A binder for this site has to cover greasy surface while also satisfying the polar groups scattered through it. Tyrosines, leucines and a phenylalanine lie close to a glutamine, an aspartate and several arginines, spread over helices, strands and loops. The site belongs to a DUF559 domain-containing protein from the Microgenomates group, and the binder was a helical minibinder of 85 residues. The structures and binding effects described here, however plausible, were all computed rather than measured.

The target sequence: MKFPYNSPLMVDRRRQLRAQSSKPEDILWNQIKNNKLGFKFRRQYSIQSYVLDFFCPEKRINIEIDGRQHAKSLEYDQYRDRYMNALDIIVLRFSAQRIFHDLDTVIKEIMSLS

The starting binder: SLQAALDSLRRFLDEEAEKYDARTRERIRRRQEVVAEFMKMARVVDGTGGEEERVLAGLVESLREHARRVVAEGARAKARAEAEQ

Predicted starting complex, target first:
């Protein structure tokens, strides 16, 4: 019998699939790298089988950029985020559109958790 | 087994669920929810020897470690509050 859910356990296979638009990740990274916000983020950080787009170990903040337009990832995201919360990790999820068009508000939201 | 590890963790959380302050009780409840979901997955993958089993085992062990820490923190907070009375 196949696994009954869109499996969160397929994380390693999914991370091999690259979104065509990695540019929003680069845009945000340029704003937060090198301690620019006052705390250190790491890019593409692994926690168990999950690869986090950005992670601040000190504040336990995970930032994820939603560049895909596939609704099928909703169950995966809900499950994953619940697991991160159970490890005391705060998940901030931003759309690529916000990175492109509302970056200042994205940065403000990230800094509001400090 | 994976199901046995999850059942042990579930029982631990259930036994501790109501002993502590509101913040700790909520942190335990969140972990109870994840354990319940992991138990559903374990019914499918436990004993298969596959990658999914290994992945879930790692997630479960990490959750168990954090659950123990939450309970220890709650116990210390409770003891501190009682000493201040």
């Amino acid at each position: 019998m196949k696994f009954p859910y869109n499996s969160p356990l397929m994380v390693d296979r999914r991370r091999q699939l690259r979104a065509q638009s990695s540019k929003p990740e680069d845009i945000l990274w340029n704003q937060i790298k090198n301690n620019k916000l006052g705390f250190k983020f790491r890019r593409q950080y692994s926690i168990q089988s999950y690869v986090l787009d950005f992670f601040c170990p000190e504040k336990r903040i995970n930032i994820e950029i939603d560049g895909r337009q596939h609704a099928k990832s909703l169950e995966y995201d809900q499950y994953r985020d619940r697991y991160m919360n159970a490890l005391d990790i705060i998940v901030l999820r931003f759309s690529a559109q916000r990175i492109f068009h509302d970056l200042d508000t994205v940065i403000k939201e990230i800094m509001s958790l400090s | 087994s994976l199901q046995a590890a999850l059942d042990s963790l579930r029982r631990f959380l259930d036994e501790e669920a109501e002993k502590y302050d509101a913040r700790t009780r909520e942190r335990i409840r969140r972990r109870q929810e994840v354990v319940a979901e992991f138990m559903k997955m374990a019914r499918v993958v436990d004993g298969t020897g596959g990658e999914e089993e290994r992945v879930l085992a790692g997630l479960v062990e990490s959750l168990r470690e954090h659950a123990r820490r939450v309970v220890a923190e709650g116990a210390r907070a409770k003891a501190r509050a009682e000493a201040e009375q």

The starting design had no reliably modelled position on the target. Each trial made one substitution in the best design so far, the current lead, and was judged against it.

The first trial, V34Y, put a large aromatic ring on the binder's second helix, where Val34 had no contacts that could be trusted. The predicted result was a setback. The variant's placement was just as uncertain, so there were no contacts to explain the loss, and valine stayed.

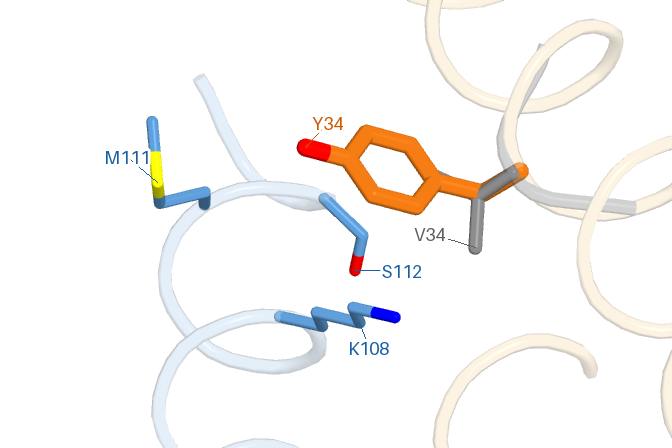
Close-up of V34Y with the old binder laid onto the new pose, showing the old side chain in gray, the new one in orange, and target Lys108, Met111 and Ser112 in blue. Throughout, dashed lines are the polar contacts of just the one model drawn; only those that persist from model to model count as bonds in the text.

S62T added a methyl group to Ser62, a residue of the binder's third helix that likewise had no dependable contacts. It was worth a look, because it greatly improved predicted binding. The binder now had a well-defined pose, with Thr62 hydrogen bonding to target Gln48 and packing against target Leu87. Threonine keeps serine's hydroxyl while adding a little nonpolar surface, which probably suited a spot between an amide and a leucine. This design became the current lead.

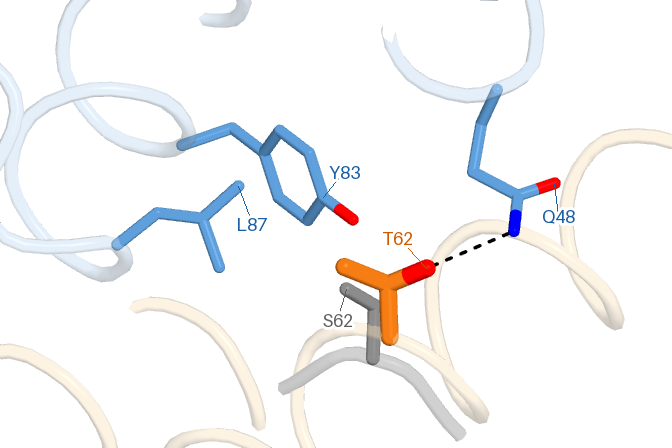
Close-up of S62T with target Gln48, Tyr83 and Leu87.

E52D shortened Glu52, a third-helix residue that rested on target Phe3 and Met10. The resulting complex was predicted to be about as tight as the current lead's. Asp52 only grazed target Leu9 and Met10, which suggested that the glutamate's packing had contributed little. With nothing gained, the substitution was not kept.

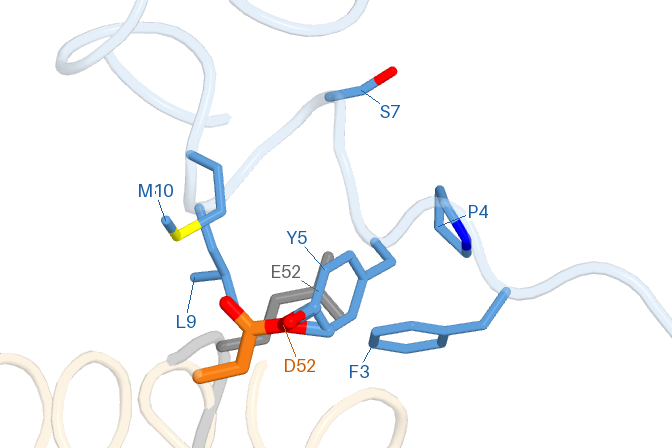
Close-up of E52D with target Phe3, Pro4, Tyr5, Ser7, Leu9 and Met10.

L59E placed a charge in the third helix. Leu59 had nestled against target Gln48, Tyr50 and Tyr83, with a backbone hydrogen bond to Tyr83. Set against the current lead, the variant was a far weaker binder in the model, and it no longer had a trustworthy pose. Burying a carboxylate among aromatic rings means stripping away its water with little in return, a likely cause of the loss.

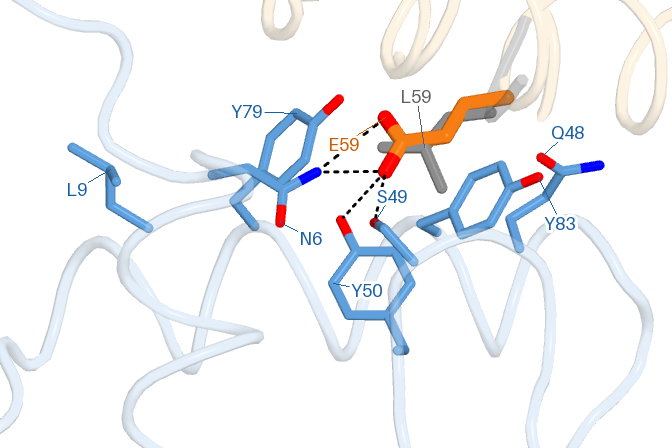
Close-up of L59E with target Asn6, Leu9, Gln48, Ser49, Tyr50, Tyr79 and Tyr83.

R30E reversed the charge of Arg30, which sat on the second helix and only brushed target Asn85 and Ala86. When it was introduced, predicted binding weakened sharply. Glu30 still skimmed Asn85, but binder Val34 lost its packing on target Tyr83 and Ala86. An acid may be unwelcome this close to target Asp88, or it may have disturbed the way the helix lay.

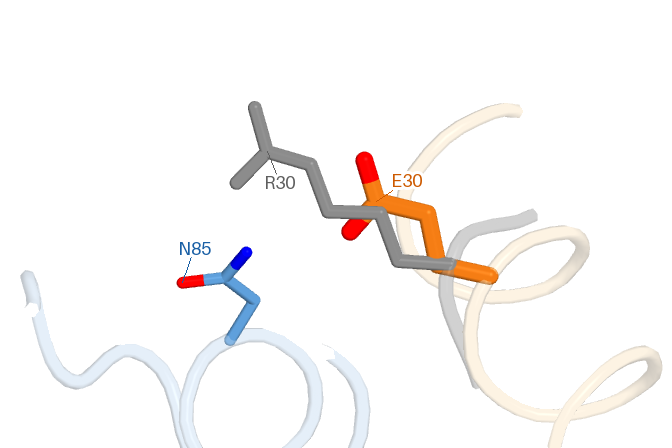
Close-up of R30E with target Asn85.

V70I slightly enlarged Val70, farther along the third helix, where it made glancing contact with target Asp88. In the prediction this amounted to a major setback. The variant could not be placed with confidence. Crowding by the extra carbon is conceivable, but so faint an original contact did not explain so large an effect.

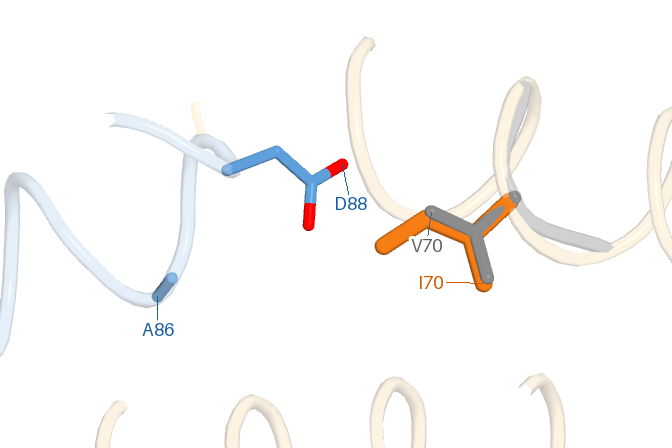
Close-up of V70I, with the variant laid onto the earlier design's pose, showing target Ala86 and Asp88.

R31K exchanged one positive residue for another on the second helix. Arg31 had packed on target Ala86, hydrogen bonded to its backbone and formed a salt bridge with target Asp88. The swap merited attention, as it improved modelled binding. Lys31 kept both interactions with Ala86 and gave up the salt bridge. Meanwhile, binder Arg27 and His66 gained packing on Asp88, and His66 also hydrogen bonded to it. The slimmer lysine may have left room for these residues to engage the aspartate. The design carrying S62T and R31K became the current lead.

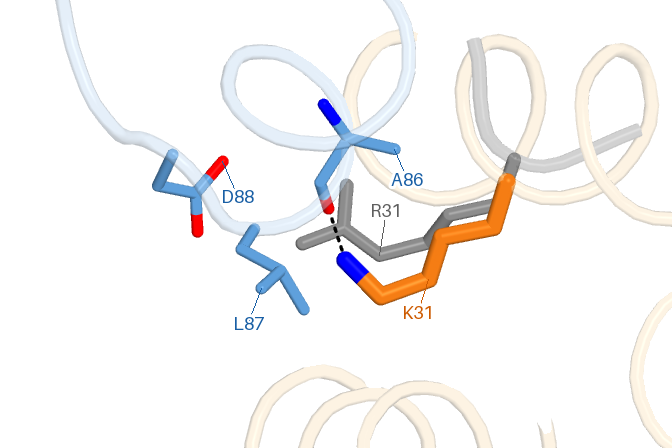
Close-up of R31K with target Ala86, Leu87 and Asp88.

R27K made the same exchange one helical turn earlier, where Arg27 lay against target Asp88 and formed a salt bridge with it. This complex was predicted to be much looser than the current lead's. Lys27 preserved both interactions and binder His66 gained a hydrogen bond to the backbone of target Leu87, but the backbone of binder Gly58 lost its bond to target Gln48. Arginine's broad guanidinium group may hold a carboxylate in a way that lysine cannot, though the contacts hardly accounted for the size of the drop.

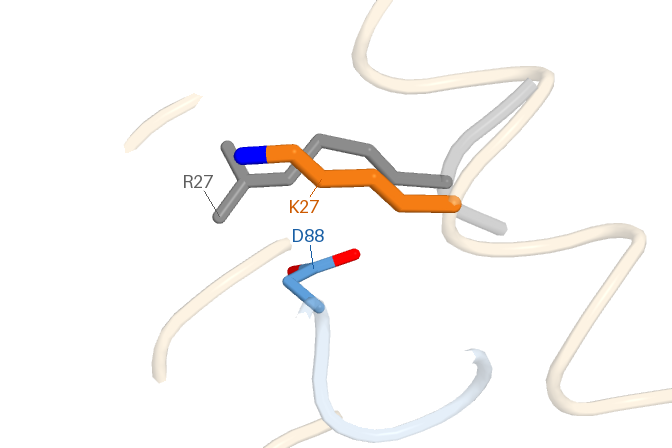
Close-up of R27K with target Asp88.

L59V offered a smaller hydrophobic residue in place of the leucine that lay against target Gln48, Tyr50 and Tyr83. The variant came out as a weaker predicted binder than the current lead. Val59 kept Gln48 and Tyr83, including the backbone hydrogen bond, but fell short of Tyr50. Elsewhere, binder Val34 picked up target Arg82 and binder Glu52 lost target Leu9. Valine probably filled the space less well than leucine.

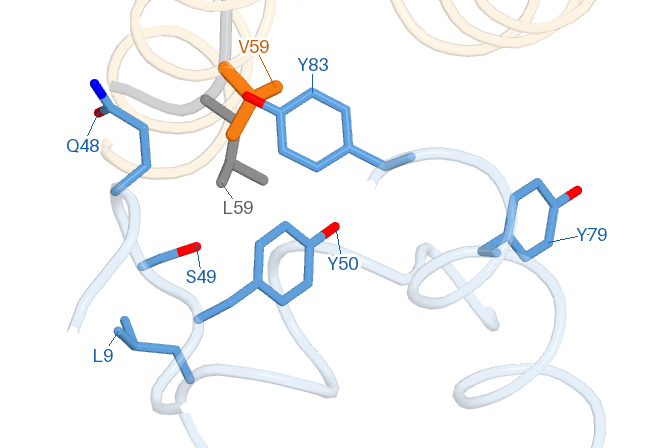
Close-up of L59V with target Leu9, Gln48, Ser49, Tyr50, Tyr79 and Tyr83.

L63P put proline within the third helix, where Leu63 had only lightly touched target Tyr83, Ala86 and Leu87. With this substitution, computed binding fell steeply, and no reliable pose remained. Proline lacks the backbone NH that a helix needs, so it probably distorted the stretch carrying Leu59, Thr62 and His66.

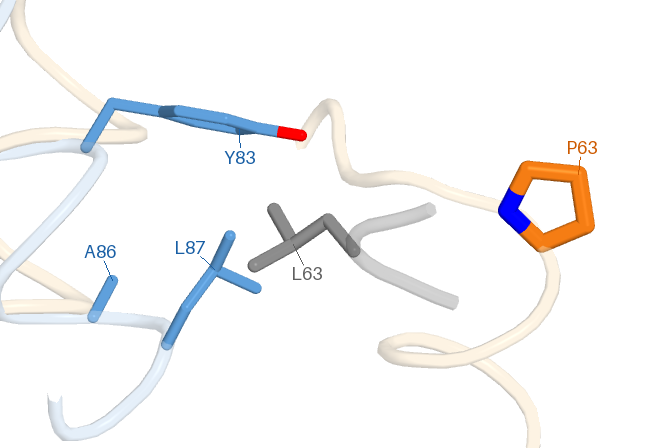
Close-up of L63P, with the variant laid onto the earlier design's pose, showing target Tyr83, Ala86 and Leu87.

V55I added a carbon to Val55, a third-helix residue packed on target Leu9. The predicted verdict was a neutral change. Ile55 held on to Leu9 and also reached target Ser49. There was evidently room for it, but extra contact with a small polar residue seemed to be worth little, and the current lead kept its valine.

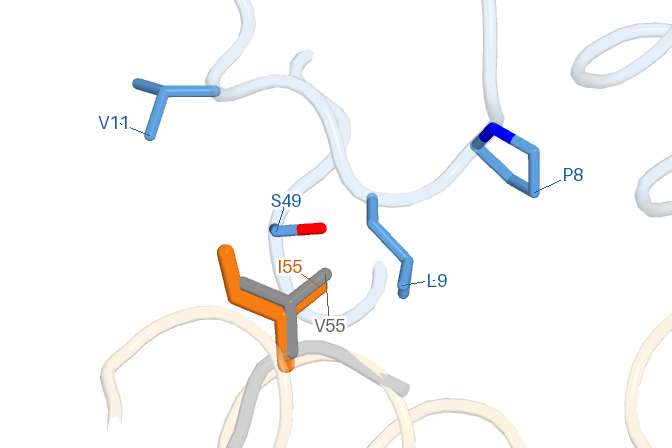
Close-up of V55I with target Pro8, Leu9, Val11 and Ser49.

L59W brought the largest side chain to Leu59's place beside target Gln48, Tyr50 and Tyr83. The trial was instructive, because it severely impaired predicted binding. Trp59 retained all of leucine's contacts and added a hydrogen bond to target Ser49, yet binder Met41 came away from target Leu9. The bulky indole may have fitted only by shifting the surrounding interface, at a cost that the new bond could not repay.

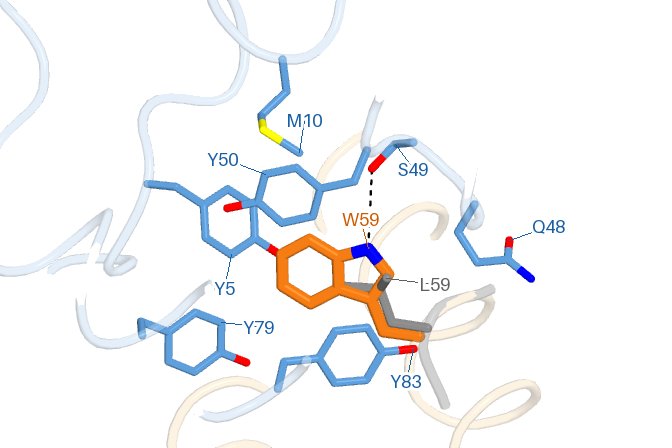
Close-up of L59W with target Tyr5, Met10, Gln48, Ser49, Tyr50, Tyr79 and Tyr83.

L59I kept the size of Leu59 but moved its branch point, again facing target Gln48, Tyr50 and Tyr83. The model pointed to a looser complex than with the current lead. Ile59 touched the same residues, while binder Val34 gained target Arg82 and binder Glu51 gained target Met10. Nothing in those contacts explained the decline. Branching next to the backbone may have given a poorer fit, and it is also less favorable in a helix.

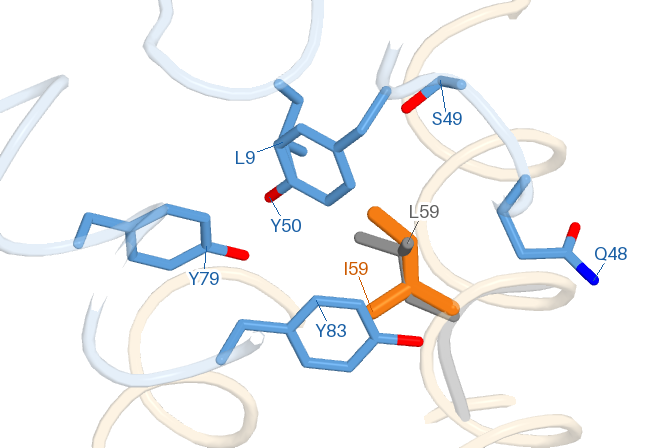
Close-up of L59I with target Leu9, Gln48, Ser49, Tyr50, Tyr79 and Tyr83.

L59Y set an aromatic ring where Leu59 met target Gln48, Tyr50 and Tyr83. Compared with the current lead, this variant was predicted to bind more weakly. Tyr59 kept the packing and the backbone hydrogen bond, but the same shifts appeared as with valine: binder Val34 met target Arg82, and binder Glu52 left target Leu9. A flat, rigid ring apparently matched this space less well than leucine did.

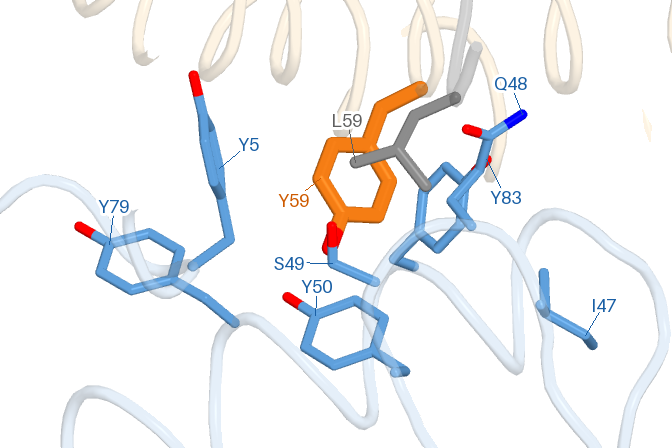
Close-up of L59Y with target Tyr5, Ile47, Gln48, Ser49, Tyr50, Tyr79 and Tyr83.

H66R replaced His66 on the third helix, which packed on target Leu87 and Asp88 and hydrogen bonded to the aspartate. Once arginine was in place, predicted binding became far weaker, and the pose turned uncertain. Although arginine can pair with an aspartate, it may have been too long to reproduce the close fit of histidine's compact ring.

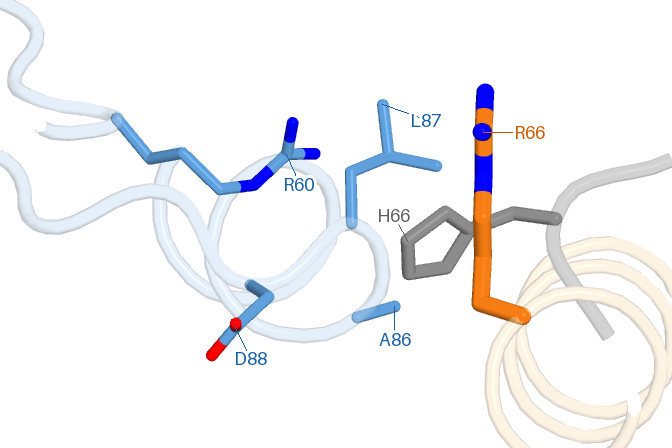
Close-up of H66R with target Arg60, Ala86, Leu87 and Asp88.

H66I tried a purely nonpolar side chain in place of the histidine that bridged target Leu87 and Asp88. The computed outcome was a severe setback, again without a dependable pose. Isoleucine cannot hydrogen bond to the aspartate through its side chain. Taken with the arginine result, this suggested that the position needed both the shape and the polarity of histidine.

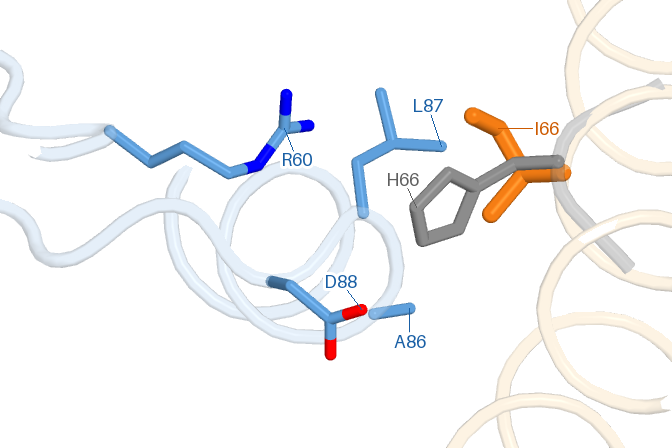
Close-up of H66I, with the variant laid onto the earlier design's pose, showing target Arg60, Ala86, Leu87 and Asp88.

E52T removed the charge from Glu52, which in the current lead rested on target Leu9 and Met10. It was informative, because it left predicted binding about where it was. Thr52 packed on the same residues, although binder Val55 lost touch with Leu9. As aspartate had also been tolerated here, neither length nor charge seemed to matter much. Glutamate was retained.

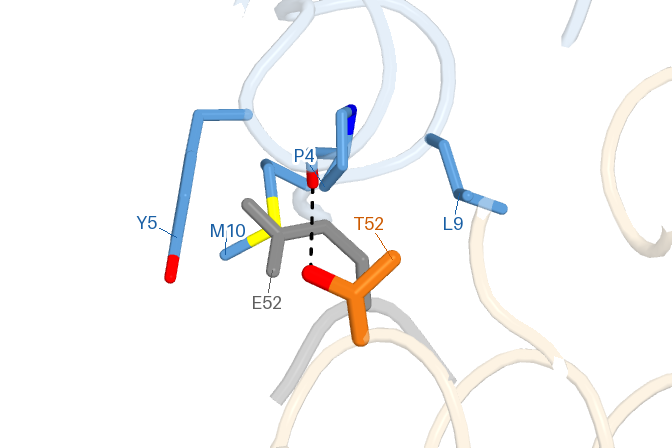
Close-up of E52T with target Pro4, Tyr5, Leu9 and Met10.

L59T put a small polar residue where Leu59 packed on target Gln48, Tyr50 and Tyr83. The complex was expected to be looser than the current lead's. Thr59 kept only its packing and backbone hydrogen bond with Tyr83. Binder Val34 gained target Arg82, while binder Glu52 and Val55 both lost target Leu9. Threonine was probably too short and too polar to stand in for leucine.

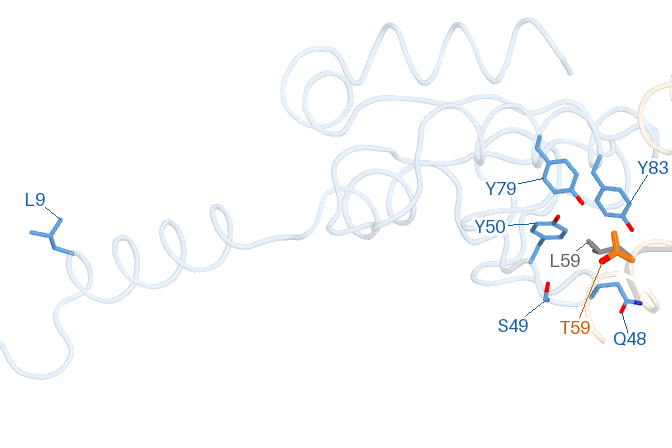
Close-up of L59T with target Leu9, Gln48, Ser49, Tyr50, Tyr79 and Tyr83.

The best design overall carried S62T and R31K. It had a confidently modelled interface and was predicted to bind far better than the starting design.

The final binder: SLQAALDSLRRFLDEEAEKYDARTRERIRRKQEVVAEFMKMARVVDGTGGEEERVLAGLVETLREHARRVVAEGARAKARAEAEQ

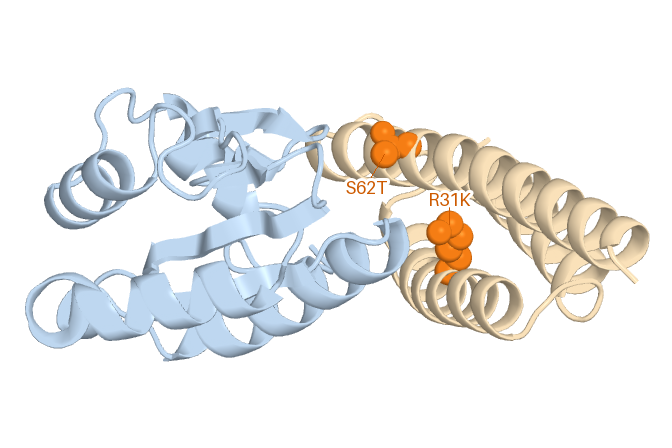
The whole final complex, with the target in pale blue, the binder in pale orange and the side chains that differ from the start as orange spheres.

For this target, the predictions favored a closely fitted hydrophobic center with specific polar partners beside it. Binder position 59 wanted leucine against target Gln48, Tyr50 and Tyr83, since the smaller, larger, differently branched and charged replacements all fared worse. Position 62 favored threonine, able to hydrogen bond to target Gln48 while packing on Leu87. Around target Ala86 and Asp88, the preferred binder residues were arginine at 27, lysine at 31 and histidine at 66, and positive residues were not interchangeable.

The rest of the modelled interface was largely nonpolar. Binder Val34 and Phe38 lay on target Tyr83, while binder Met41, Val44, Val55 and Leu56 covered the patch around target Phe3 and Leu9, and binder Glu51 added a salt bridge to target Arg13. Most of these were never varied, so their preferences remained unknown. Positions 52 and 55 tolerated modest changes without benefit. The predictions argued against an acid at 30 or 59, proline within the third helix, isoleucine at 70 and, on the uncertain evidence of the starting design, tyrosine at 34. They rewarded side chains that fitted their surroundings, even over ones that touched more of the target.